# A nanobody against a Clostridium AcrR-family regulator

A glutamate near the C-terminus of the target projects from a helix, its charged tip carried on a short hydrocarbon stem, and the CDR2 loop of the starting nanobody gathers around it. The target is an AcrR-family DNA-binding transcriptional regulator from Clostridium. All structures and outcomes here are computational predictions, and no binding has been measured in an assay.

Target sequence: MQENTNNKRKLRIIDAAIKVFTTKSFEEVTMREIAATAGLTTGAIYYHYKSKDELLYDLINHSIHFIYKISEKNGSNLKDKDVLLSEVKNEVHMRLSKKDEQKLHLLLISYLISKNGELKEKYKSDYDNIINKVANMYLYTFGVENEKLKKSLASIFVAALDGMAIQYSLGILPEGQEDFIKTFNDFFAESIPLFLEKHLE

Starting nanobody: QVQLQESGGGLVQAGGSLRLSCAASGSTISEAVLGWYRQAPGKQREFVAISLRRKNKSAGSVKGRFTISRDNAKNTVYLQMNSLEPEDTAVYYCNVWVNKKSYWGQGTQVTVSA

Co-folded model of the target and the binder:
């Protein structure tokens, strides 16, 4: 009961932070402002987060989890490959459906590129985990055992998703969003076997 | 709708051989990506072999012992397993990737006794 209440308050704080960070730079935003937006006292927000950095750490978790909701199933049964493929397709739709979370993610990337420290290392670790999960798709679907190759193919796929998010945010994504998502998925599904005919050792 | 039927599994002594078959219906396999995978009790599914249009490859763990092949006329993919070891004990699954969809057989048990 009390843990469930704390989780609900953390979600309120995260939602408030998304709203505030999408309108102001990280440096301009205060914990007091986030608390006010969440309908909480400043003391209440500090009960959950000892600093702005601690809150930003959870925002990174939220951003990565929302953008890349890839299951932890790793081929434990007959349908694990199909589940992974479906989840990857769903992540493309999710990237394009939540403007504020996507904008926050792009702003976080921009901020972290210019920084060094624990927040950047946290983001890099979470991103690498996503790369590894997508790389398992190439192993399971196409037998790509070479560690560098499967990670490179996964990185190319995720980079294309990141580029799509930028184009969508700028309003320059091709018309017919469903048709574009289909073309994206078809391109990767159809081109990889041809590539591997020349490069699979 | 593509359907896959595996056969050829069973119990075999260490050092023995088996040939697994996977017959496909509902689509031709001539342009398909074909694979064999296995899952031992308590382990994750493991890549065994793949056949592309003009290239075949076996996993490093079974290299030189297992060979994938296909017969387009019979719409069937095979796994020739030689020099079997107790570590090869698993359920073996065939996989067909065709028309951007993945299809799996129900699996066939291979048990290698010491």
């Amino acid at each position: 009961m009390q843990e469930n209440t704390n989780n609900k308050r953390k979600l309120r704080i995260i939602d408030a932070a998304i709203k505030v960070f999408t309108t102001k730079s990280f440096e301009e935003v205060t914990m007091r402002e986030i608390a006010a937006t969440a309908g909480l006292t400043t003391g209440a927000i500090y009960y959950h987060y000892k600093s702005k950095d601690e809150l930003l750490y959870d925002l990174i978790n939220h951003s990565i989890h929302f953008i890349y909701k890839i299951s932890e199933k790793n081929g434990s049964n007959l349908k694990d490959k199909d589940v992974l493929l479906s989840e990857v397709k769903n992540e493309v739709h999710m990237r394009l459906s939540k403007k504020d979370e996507q904008k926050l993610h792009l702003l976080l990337i921009s901020y972290l590129i210019s920084k060094n420290g624990e927040l950047k290392e946290k983001y890099k670790s979470d991103y690498d985990n996503i790369i590894n999960k997508v790389a398992n798709m190439y192993l399971y679907t196409f037998g790509v055992e070479n560690e560098k190759l499967k990670k490179s193919l996964a990185s190319i796929f995720v980079a294309a998703l990141d580029g799509m998010a930028i184009q969508y945010s700028l309003g320059i994504l091709p018309e017919g969003q469903e048709d574009f998502i289909k073309t994206f998925n078809d391109f990767f599904a159809e081109s990889i076997p041809l590539f591997l005919e020349k490069h699979l050792e | 709708q593509v359907q896959l039927q595996e056969s050829g599994g069973g119990l075999v002594q260490a050092g023995g051989s088996l040939r697994l078959s996977c017959a496909a219906s509902g689509s031709t396999i001539s342009e398909a990506v074909l694979g064999w995978y296995r899952q031992a009790p308590g382990k994750q599914r493991e890549f065994v072999a793949i056949s592309l249009r003009r290239k075949n490859k076996s996993a490093g763990s079974v290299k030189g012992r297992f060979t994938i092949s296909r017969d387009n006329a019979k719409n069937t993919v095979y796994l020739q397993m030689n020099s079997l070891e107790p570590e090869d004990t698993a359920v073996y699954y065939c996989n067909v990737w065709v028309n951007k969809k993945s299809y799996w057989g129900q699996g066939t048990q291979v048990t290698v006794s010491a």

Numbering runs sequentially along each chain, without an antibody scheme. The glutamate is the target's Glu197, and the site extends past Phe142 and Glu145 to a charged stretch from Asp80 to Asp82. Every replacement is made in the nanobody, on the best design so far, called the template.

## Arginine 54 to lysine, lysine 57 to isoleucine, lysine 100 to valine and serine 102 to isoleucine

This design underperforms the starting nanobody in silico by a wide margin. It has no reliable pose, so only the old contacts offer clues. The binder's Lys100, in CDR3, forms salt bridges with the target's Asp186 and Glu190, which valine cannot do, and Lys57 lies against the target's Leu200 and Glu201. Lost charge pairing may contribute, but the four replacements cannot be separated.

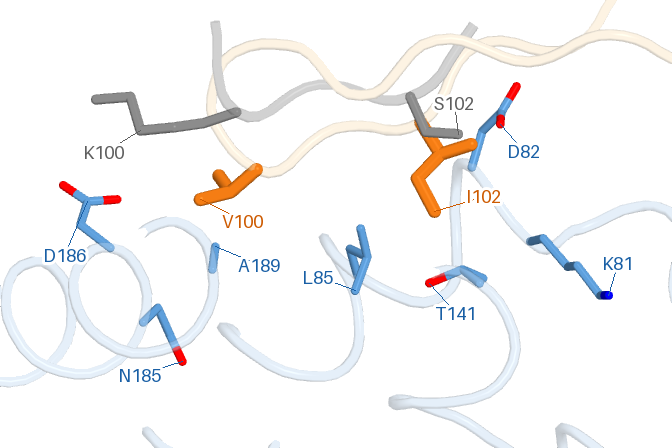
Lysine 100 to valine and serine 102 to isoleucine near the target's Lys81, Asp82 and Asp186, with old side chains gray, new ones orange and target residues blue. Each close-up shows one of several predicted models, with close polar atoms joined by dashes; some don't hold up in repeat predictions, and the text doesn't count them.

## Isoleucine 50 to threonine

The threonine design underperforms in silico, and its placement on the target is uncertain. In the template, Ile50 of CDR2 rests on the target's Phe142. Threonine keeps the branched shape but is smaller and carries a hydroxyl, probably a poorer partner for a nonpolar ring. Isoleucine stays.

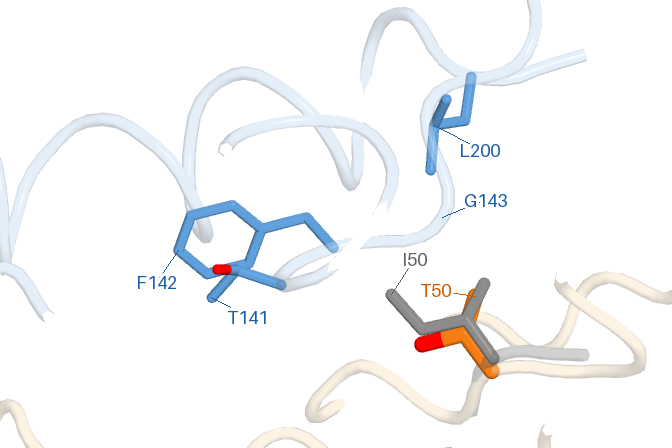
Isoleucine 50 to threonine beside the target's Phe142 and Leu200.

## Arginine 54 to phenylalanine

With this replacement the nanobody outperforms the template in silico. Arg54, in CDR2, holds the target's Glu197 only through a backbone hydrogen bond, with no salt bridge. Phenylalanine keeps that bond and adds packing against the glutamate. The binder's Lys55 gains a backbone bond to Glu197 too, while its Tyr93 leaves the target's Leu78.

Losing the arginine may matter as much as gaining the ring. This design becomes the template.

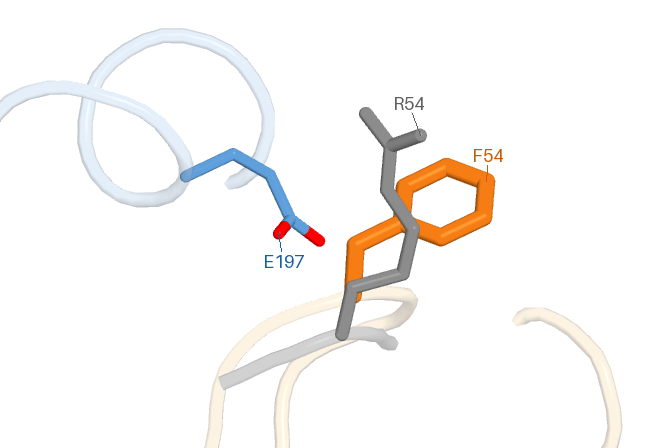
Arginine 54 to phenylalanine beside the target's Glu197.

## Isoleucine 50 to alanine, phenylalanine 54 to tyrosine, lysine 57 to tyrosine and serine 102 to leucine

Together these replacements underperform heavily in silico and yield no trustworthy pose. Alanine removes most of the side chain that covers the target's Phe142. Tyrosine at 57 cannot supply the salt bridge that the template's lysine now makes with the target's Glu145. Either loss could matter, and the Phe54 template is kept.

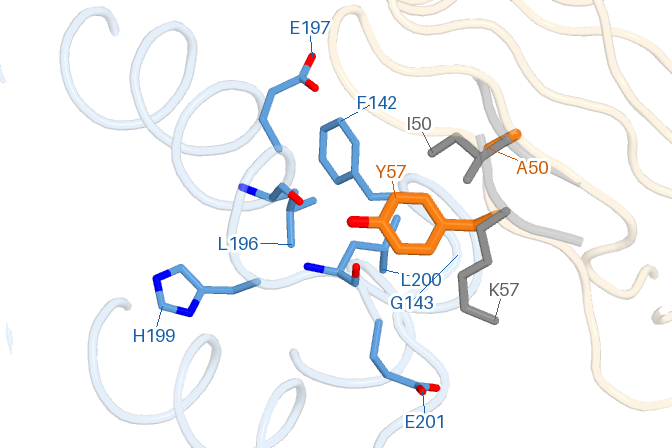
Lysine 57 to tyrosine and isoleucine 50 to alanine, overlaid on the template's pose near the target's Phe142, Leu200 and Glu201.

## Valine 33 to proline, leucine 52 to tyrosine, tryptophan 97 to tyrosine and serine 102 to threonine

In silico, this design falls far behind, underperforming with no settled pose. Three nonpolar contacts are altered at once. Val33 in CDR1 touches the target's Phe142 and Pro193, Leu52 its Leu196 and Glu197, and Trp97 its Phe142 and Ala189. Such packing depends on shape, which may explain the decline, though no single replacement can be blamed.

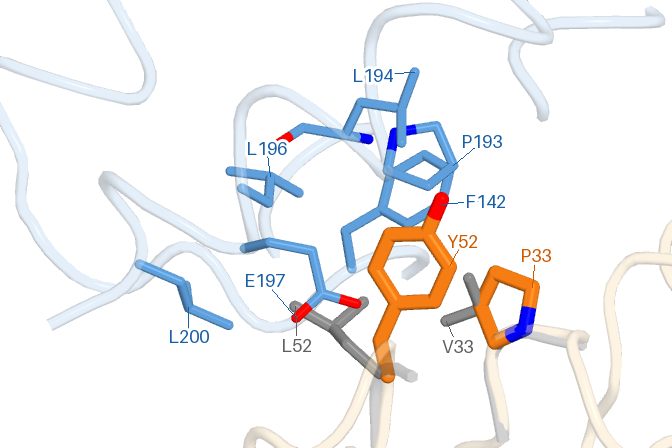
Leucine 52 to tyrosine and valine 33 to proline, overlaid on the template's pose near the target's Phe142, Pro193 and Leu196.

## Phenylalanine 54 to glycine

Glycine underperforms phenylalanine in silico. Its own backbone bond to the target's Glu197 survives, but the ring's packing goes, along with the hydrogen bonds from the binder's Arg53 and Lys55 to that glutamate. Leu52 picks up a contact with the target's Pro193. Glycine's flexibility plausibly loosens a loop that must present several backbone groups together, and Phe54 remains.

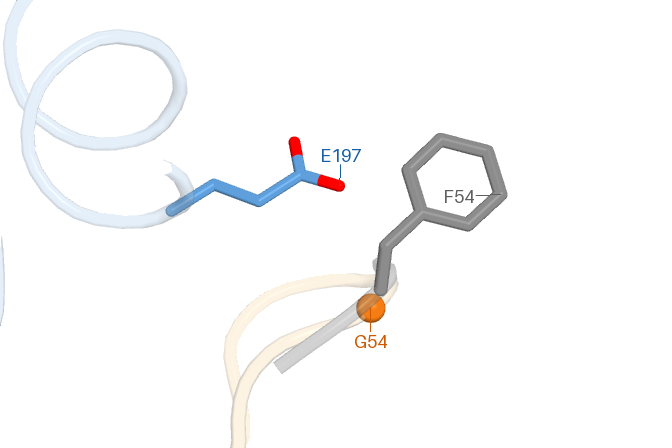
Phenylalanine 54 to glycine beside the target's Glu197.

## Isoleucine 50 to phenylalanine, phenylalanine 54 to glutamine, lysine 55 to arginine and serine 102 to arginine

This combination underperforms the template sharply in silico and cannot be placed with confidence. The template's Lys55 bonds to the backbone of the target's Glu197 and Leu200, where arginine would offer the same charge in a broader shape. A ring at 50 may crowd the target's Phe142. Both explanations are tentative, and nothing is carried forward.

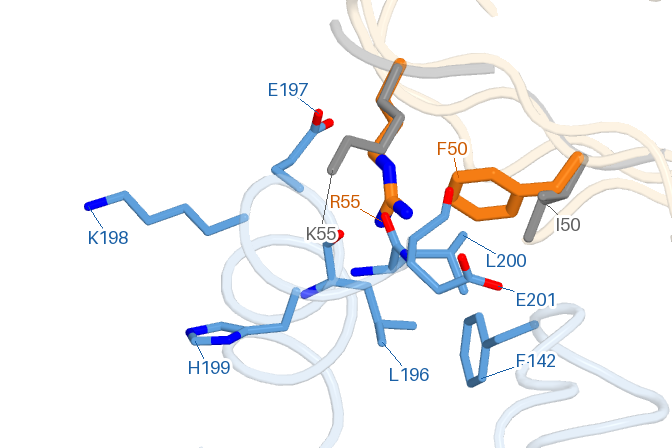
Lysine 55 to arginine and isoleucine 50 to phenylalanine, overlaid on the template's pose near the target's Phe142, Glu197 and Leu200.

## Leucine 52 to glutamate, lysine 57 to leucine, serine 58 to glutamate and serine 102 to asparagine

The design underperforms greatly in silico, with no dependable pose. One new carboxylate replaces a leucine lying on the target's Leu196 and Glu197. The other replaces a serine that grazes the target's Glu145, just as Lys57's salt bridge to that residue is removed. Repulsion from this acidic surface is a reasonable, unproven explanation.

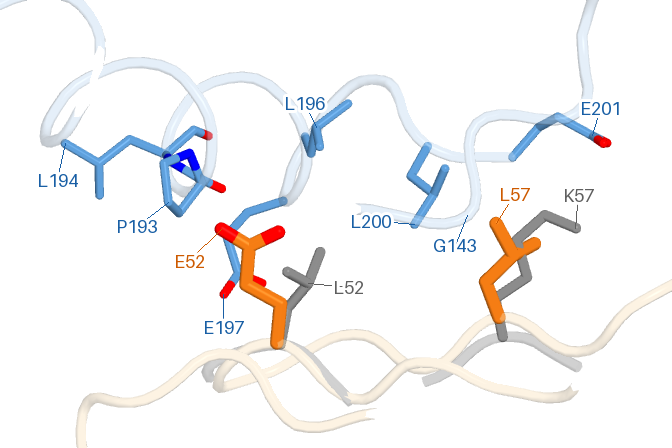
Lysine 57 to leucine and leucine 52 to glutamate, overlaid on the template's pose near the target's Leu196, Glu197 and Glu201.

## Valine 33 to leucine, arginine 53 to proline, phenylalanine 54 to isoleucine and lysine 100 to glycine

These replacements underperform by a large margin in silico and leave the binding mode unresolved. Proline lacks the amide hydrogen that Arg53 may use in its backbone bond to the target's Glu197. Glycine at 100 gives up the salt bridge with the target's Asp186 and packing on its Ala189. Their separate costs are unknown, and the template stands.

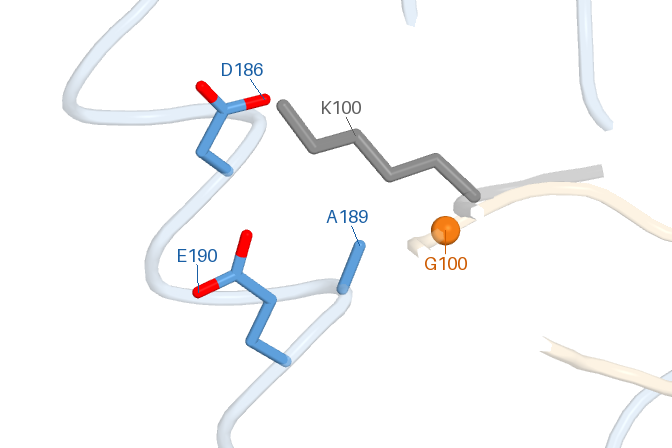
Lysine 100 to glycine near the target's Asp186, Ala189 and Glu190.

## Phenylalanine 54 to glutamate

Glutamate performs on a par with phenylalanine in silico. It keeps the backbone bond to the target's Glu197 and loses the packing, with no other contacts changing. An aromatic ring therefore appears dispensable, and even a like charge is tolerated. The contacts do not explain why glutamate fares as well as it does. Phe54 stays in the template.

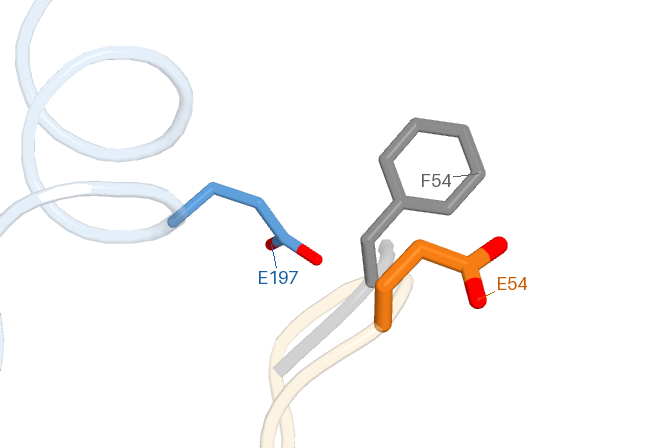
Phenylalanine 54 to glutamate beside the target's Glu197.

## Serine 58 to alanine, alanine 59 to serine, valine 98 to isoleucine and serine 102 to aspartate

This design outperforms the template in silico. In CDR3, Ser102 has no lasting contact, whereas Asp102 forms a salt bridge with the target's Lys81 and hydrogen bonds to the backbone of Lys81 and Asp82. These seem to offset the nearby negative charges of the target's Asp80 and Asp82.

In CDR2, Ser59 turns a glancing contact with the target's Glu145 into a hydrogen bond. Ala58 still only brushes that residue, and Ile98, like the valine before it, makes no steady contact. The binder's Lys57 gains a bond to the target's Glu201 backbone, while Lys55 loses one to the Glu197 backbone. Credit cannot be divided from this design alone, and all four replacements enter the template.

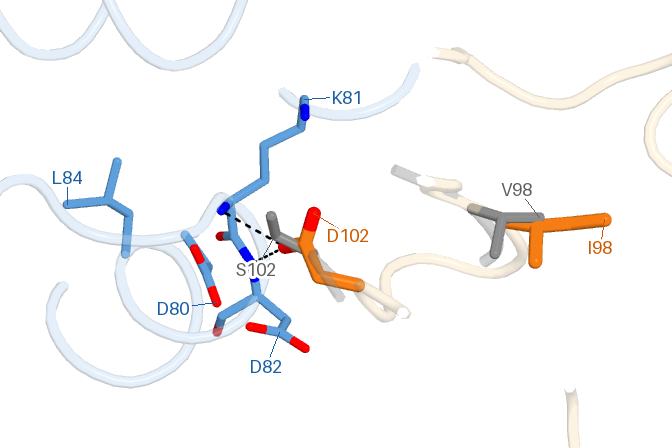
Serine 102 to aspartate and valine 98 to isoleucine near the target's Asp80, Lys81 and Asp82.

## Arginine 53 to leucine

Leucine here underperforms severely in silico, and no convincing pose emerges. Arg53 meets the target's Glu197 through its backbone, which leucine could also do, so the contacts do not explain the result. The arginine may support the loop's shape or its attraction to an acidic surface, and it is retained.

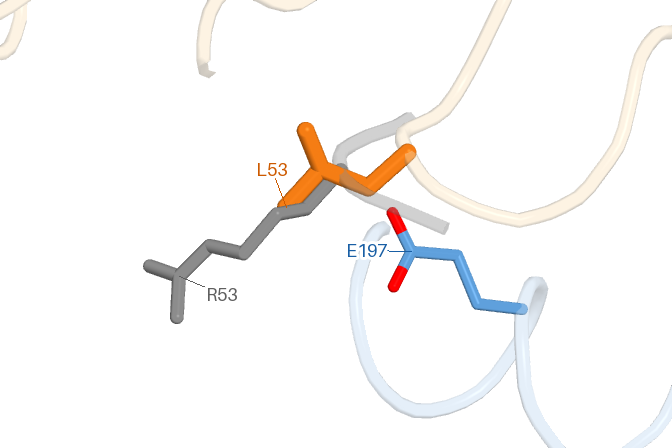
Arginine 53 to leucine beside the target's Glu197.

## Arginine 53 to leucine, lysine 57 to asparagine, serine 59 to alanine and aspartate 102 to serine

In silico this set underperforms the template by far. Leu53 keeps the backbone bond to the target's Glu197, but other polar contacts disappear. Asn57 touches only the target's Leu200, losing the links to Glu145 and Glu201, and Ala59 cannot hydrogen bond to Glu145. Ser102 merely skims the target's Asp82, and the binder's Asn95, Trp97 and Trp104 lose contacts with Lys81 or Asp80. Since Leu53 alone is already costly, the price of these losses is unclear.

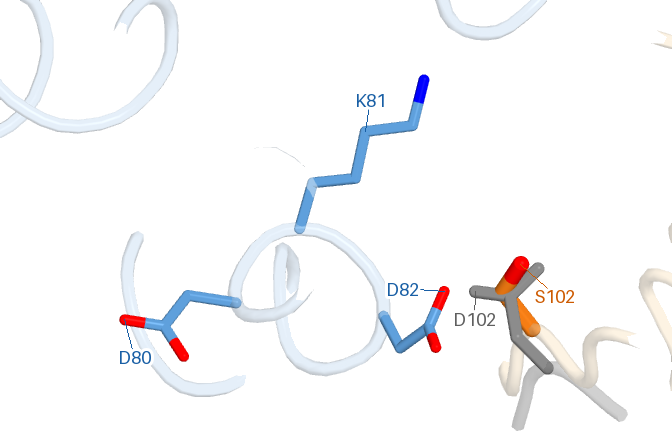
Aspartate 102 to serine near the target's Asp80, Lys81 and Asp82.

## Serine 59 to tyrosine

The tyrosine design underperforms steeply in silico. Serine's hydrogen bond to the target's Glu145 gives way to ring packing on Gly143 and Glu145. The binder's framework Tyr37 loses its hold on the target's Tyr140 and Thr141 and touches Leu78 instead. The larger side chain seems to shift the nanobody's seating, and serine stays.

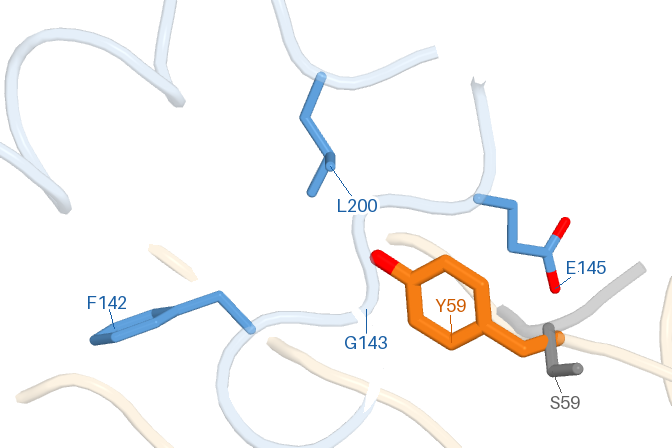
Serine 59 to tyrosine near the target's Gly143 and Glu145.

## Phenylalanine 54 to arginine

Restoring the original arginine underperforms in silico. The backbone bond to the target's Glu197 persists, but packing on it is lost, as is the binder's Tyr37 packing on the target's Tyr140. Because glutamate is tolerated without that Glu197 packing, arginine itself may be unfavorable, perhaps through its position between the positive Arg53 and Lys55. Phenylalanine is kept.

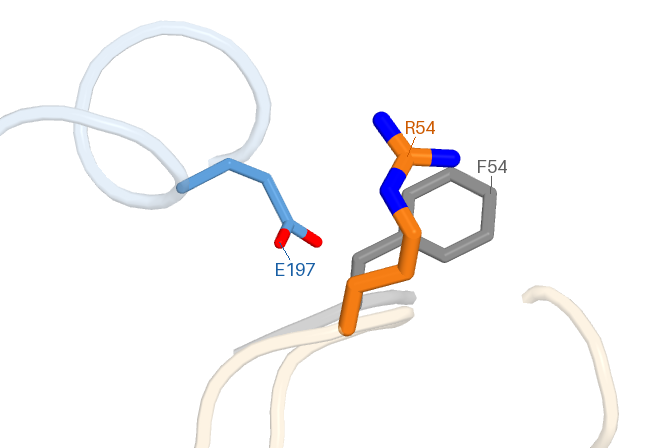
Phenylalanine 54 to arginine beside the target's Glu197.

## Aspartate 102 to glutamine

Glutamine underperforms aspartate in silico, and the gap is large. Only the bond from its own backbone to the target's Asp82 remains. The salt bridge with the target's Lys81 and the side-chain bonds to the target backbone vanish, and the binder's Asn95 also releases Lys81. Scattered new contacts do not compensate. This single replacement suggests that the short, charged side chain matters.

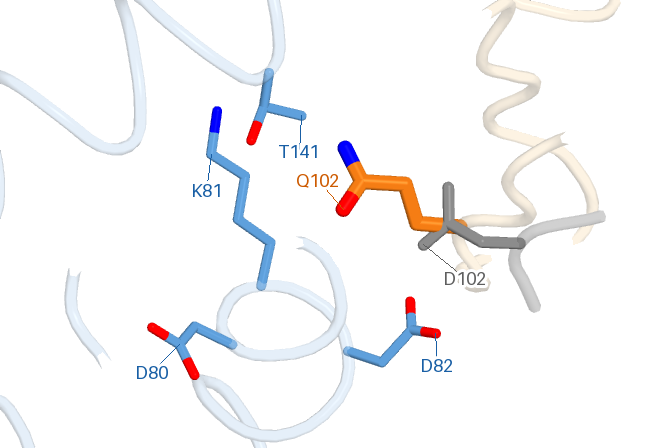
Aspartate 102 to glutamine near the target's Asp80, Lys81 and Asp82.

## What the predictions favor at this site

The best design carries Phe54, Ala58, Ser59, Ile98 and Asp102. It far outperforms the starting nanobody in silico, with a predicted interface of moderate confidence.

Final nanobody: QVQLQESGGGLVQAGGSLRLSCAASGSTISEAVLGWYRQAPGKQREFVAISLRFKNKASGSVKGRFTISRDNAKNTVYLQMNSLEPEDTAVYYCNVWINKKDYWGQGTQVTVSA

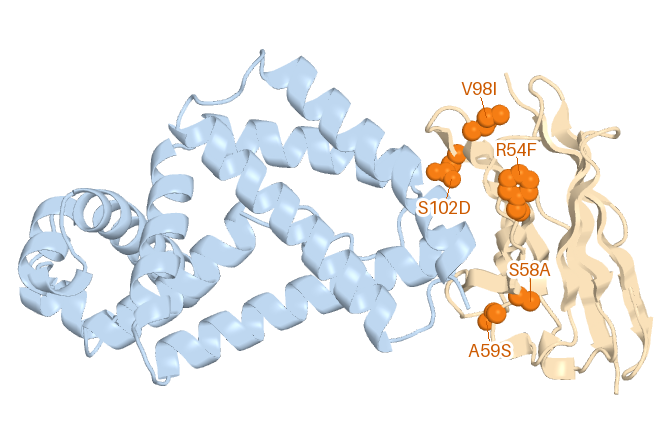
The final complex, with the target pale blue, the binder pale orange and side chains that differ from the start as orange spheres.

The predictions favor a nonpolar center, with the binder's Ile50 and Trp97 on the target's Phe142, and Val33 and Leu52 on its Pro193. The target's Glu197 is held by the backbone of binder positions 53 to 55. Arginine is preferred to leucine at 53, while phenylalanine or glutamate serves better than glycine or arginine at 54.

Around this center, the favored polar contacts pair the binder's Asp102 with the target's Lys81 and neighboring backbone, and the small Ser59 with Glu145. The binder's Lys57 and Lys100 form salt bridges with the target's Glu145 and Asp186, although neither lysine is tested alone. The predictions argue against a smaller, polar side chain at 50, a bulky one at 59, loss of the carboxylate at 102, and replacing several established contacts at once.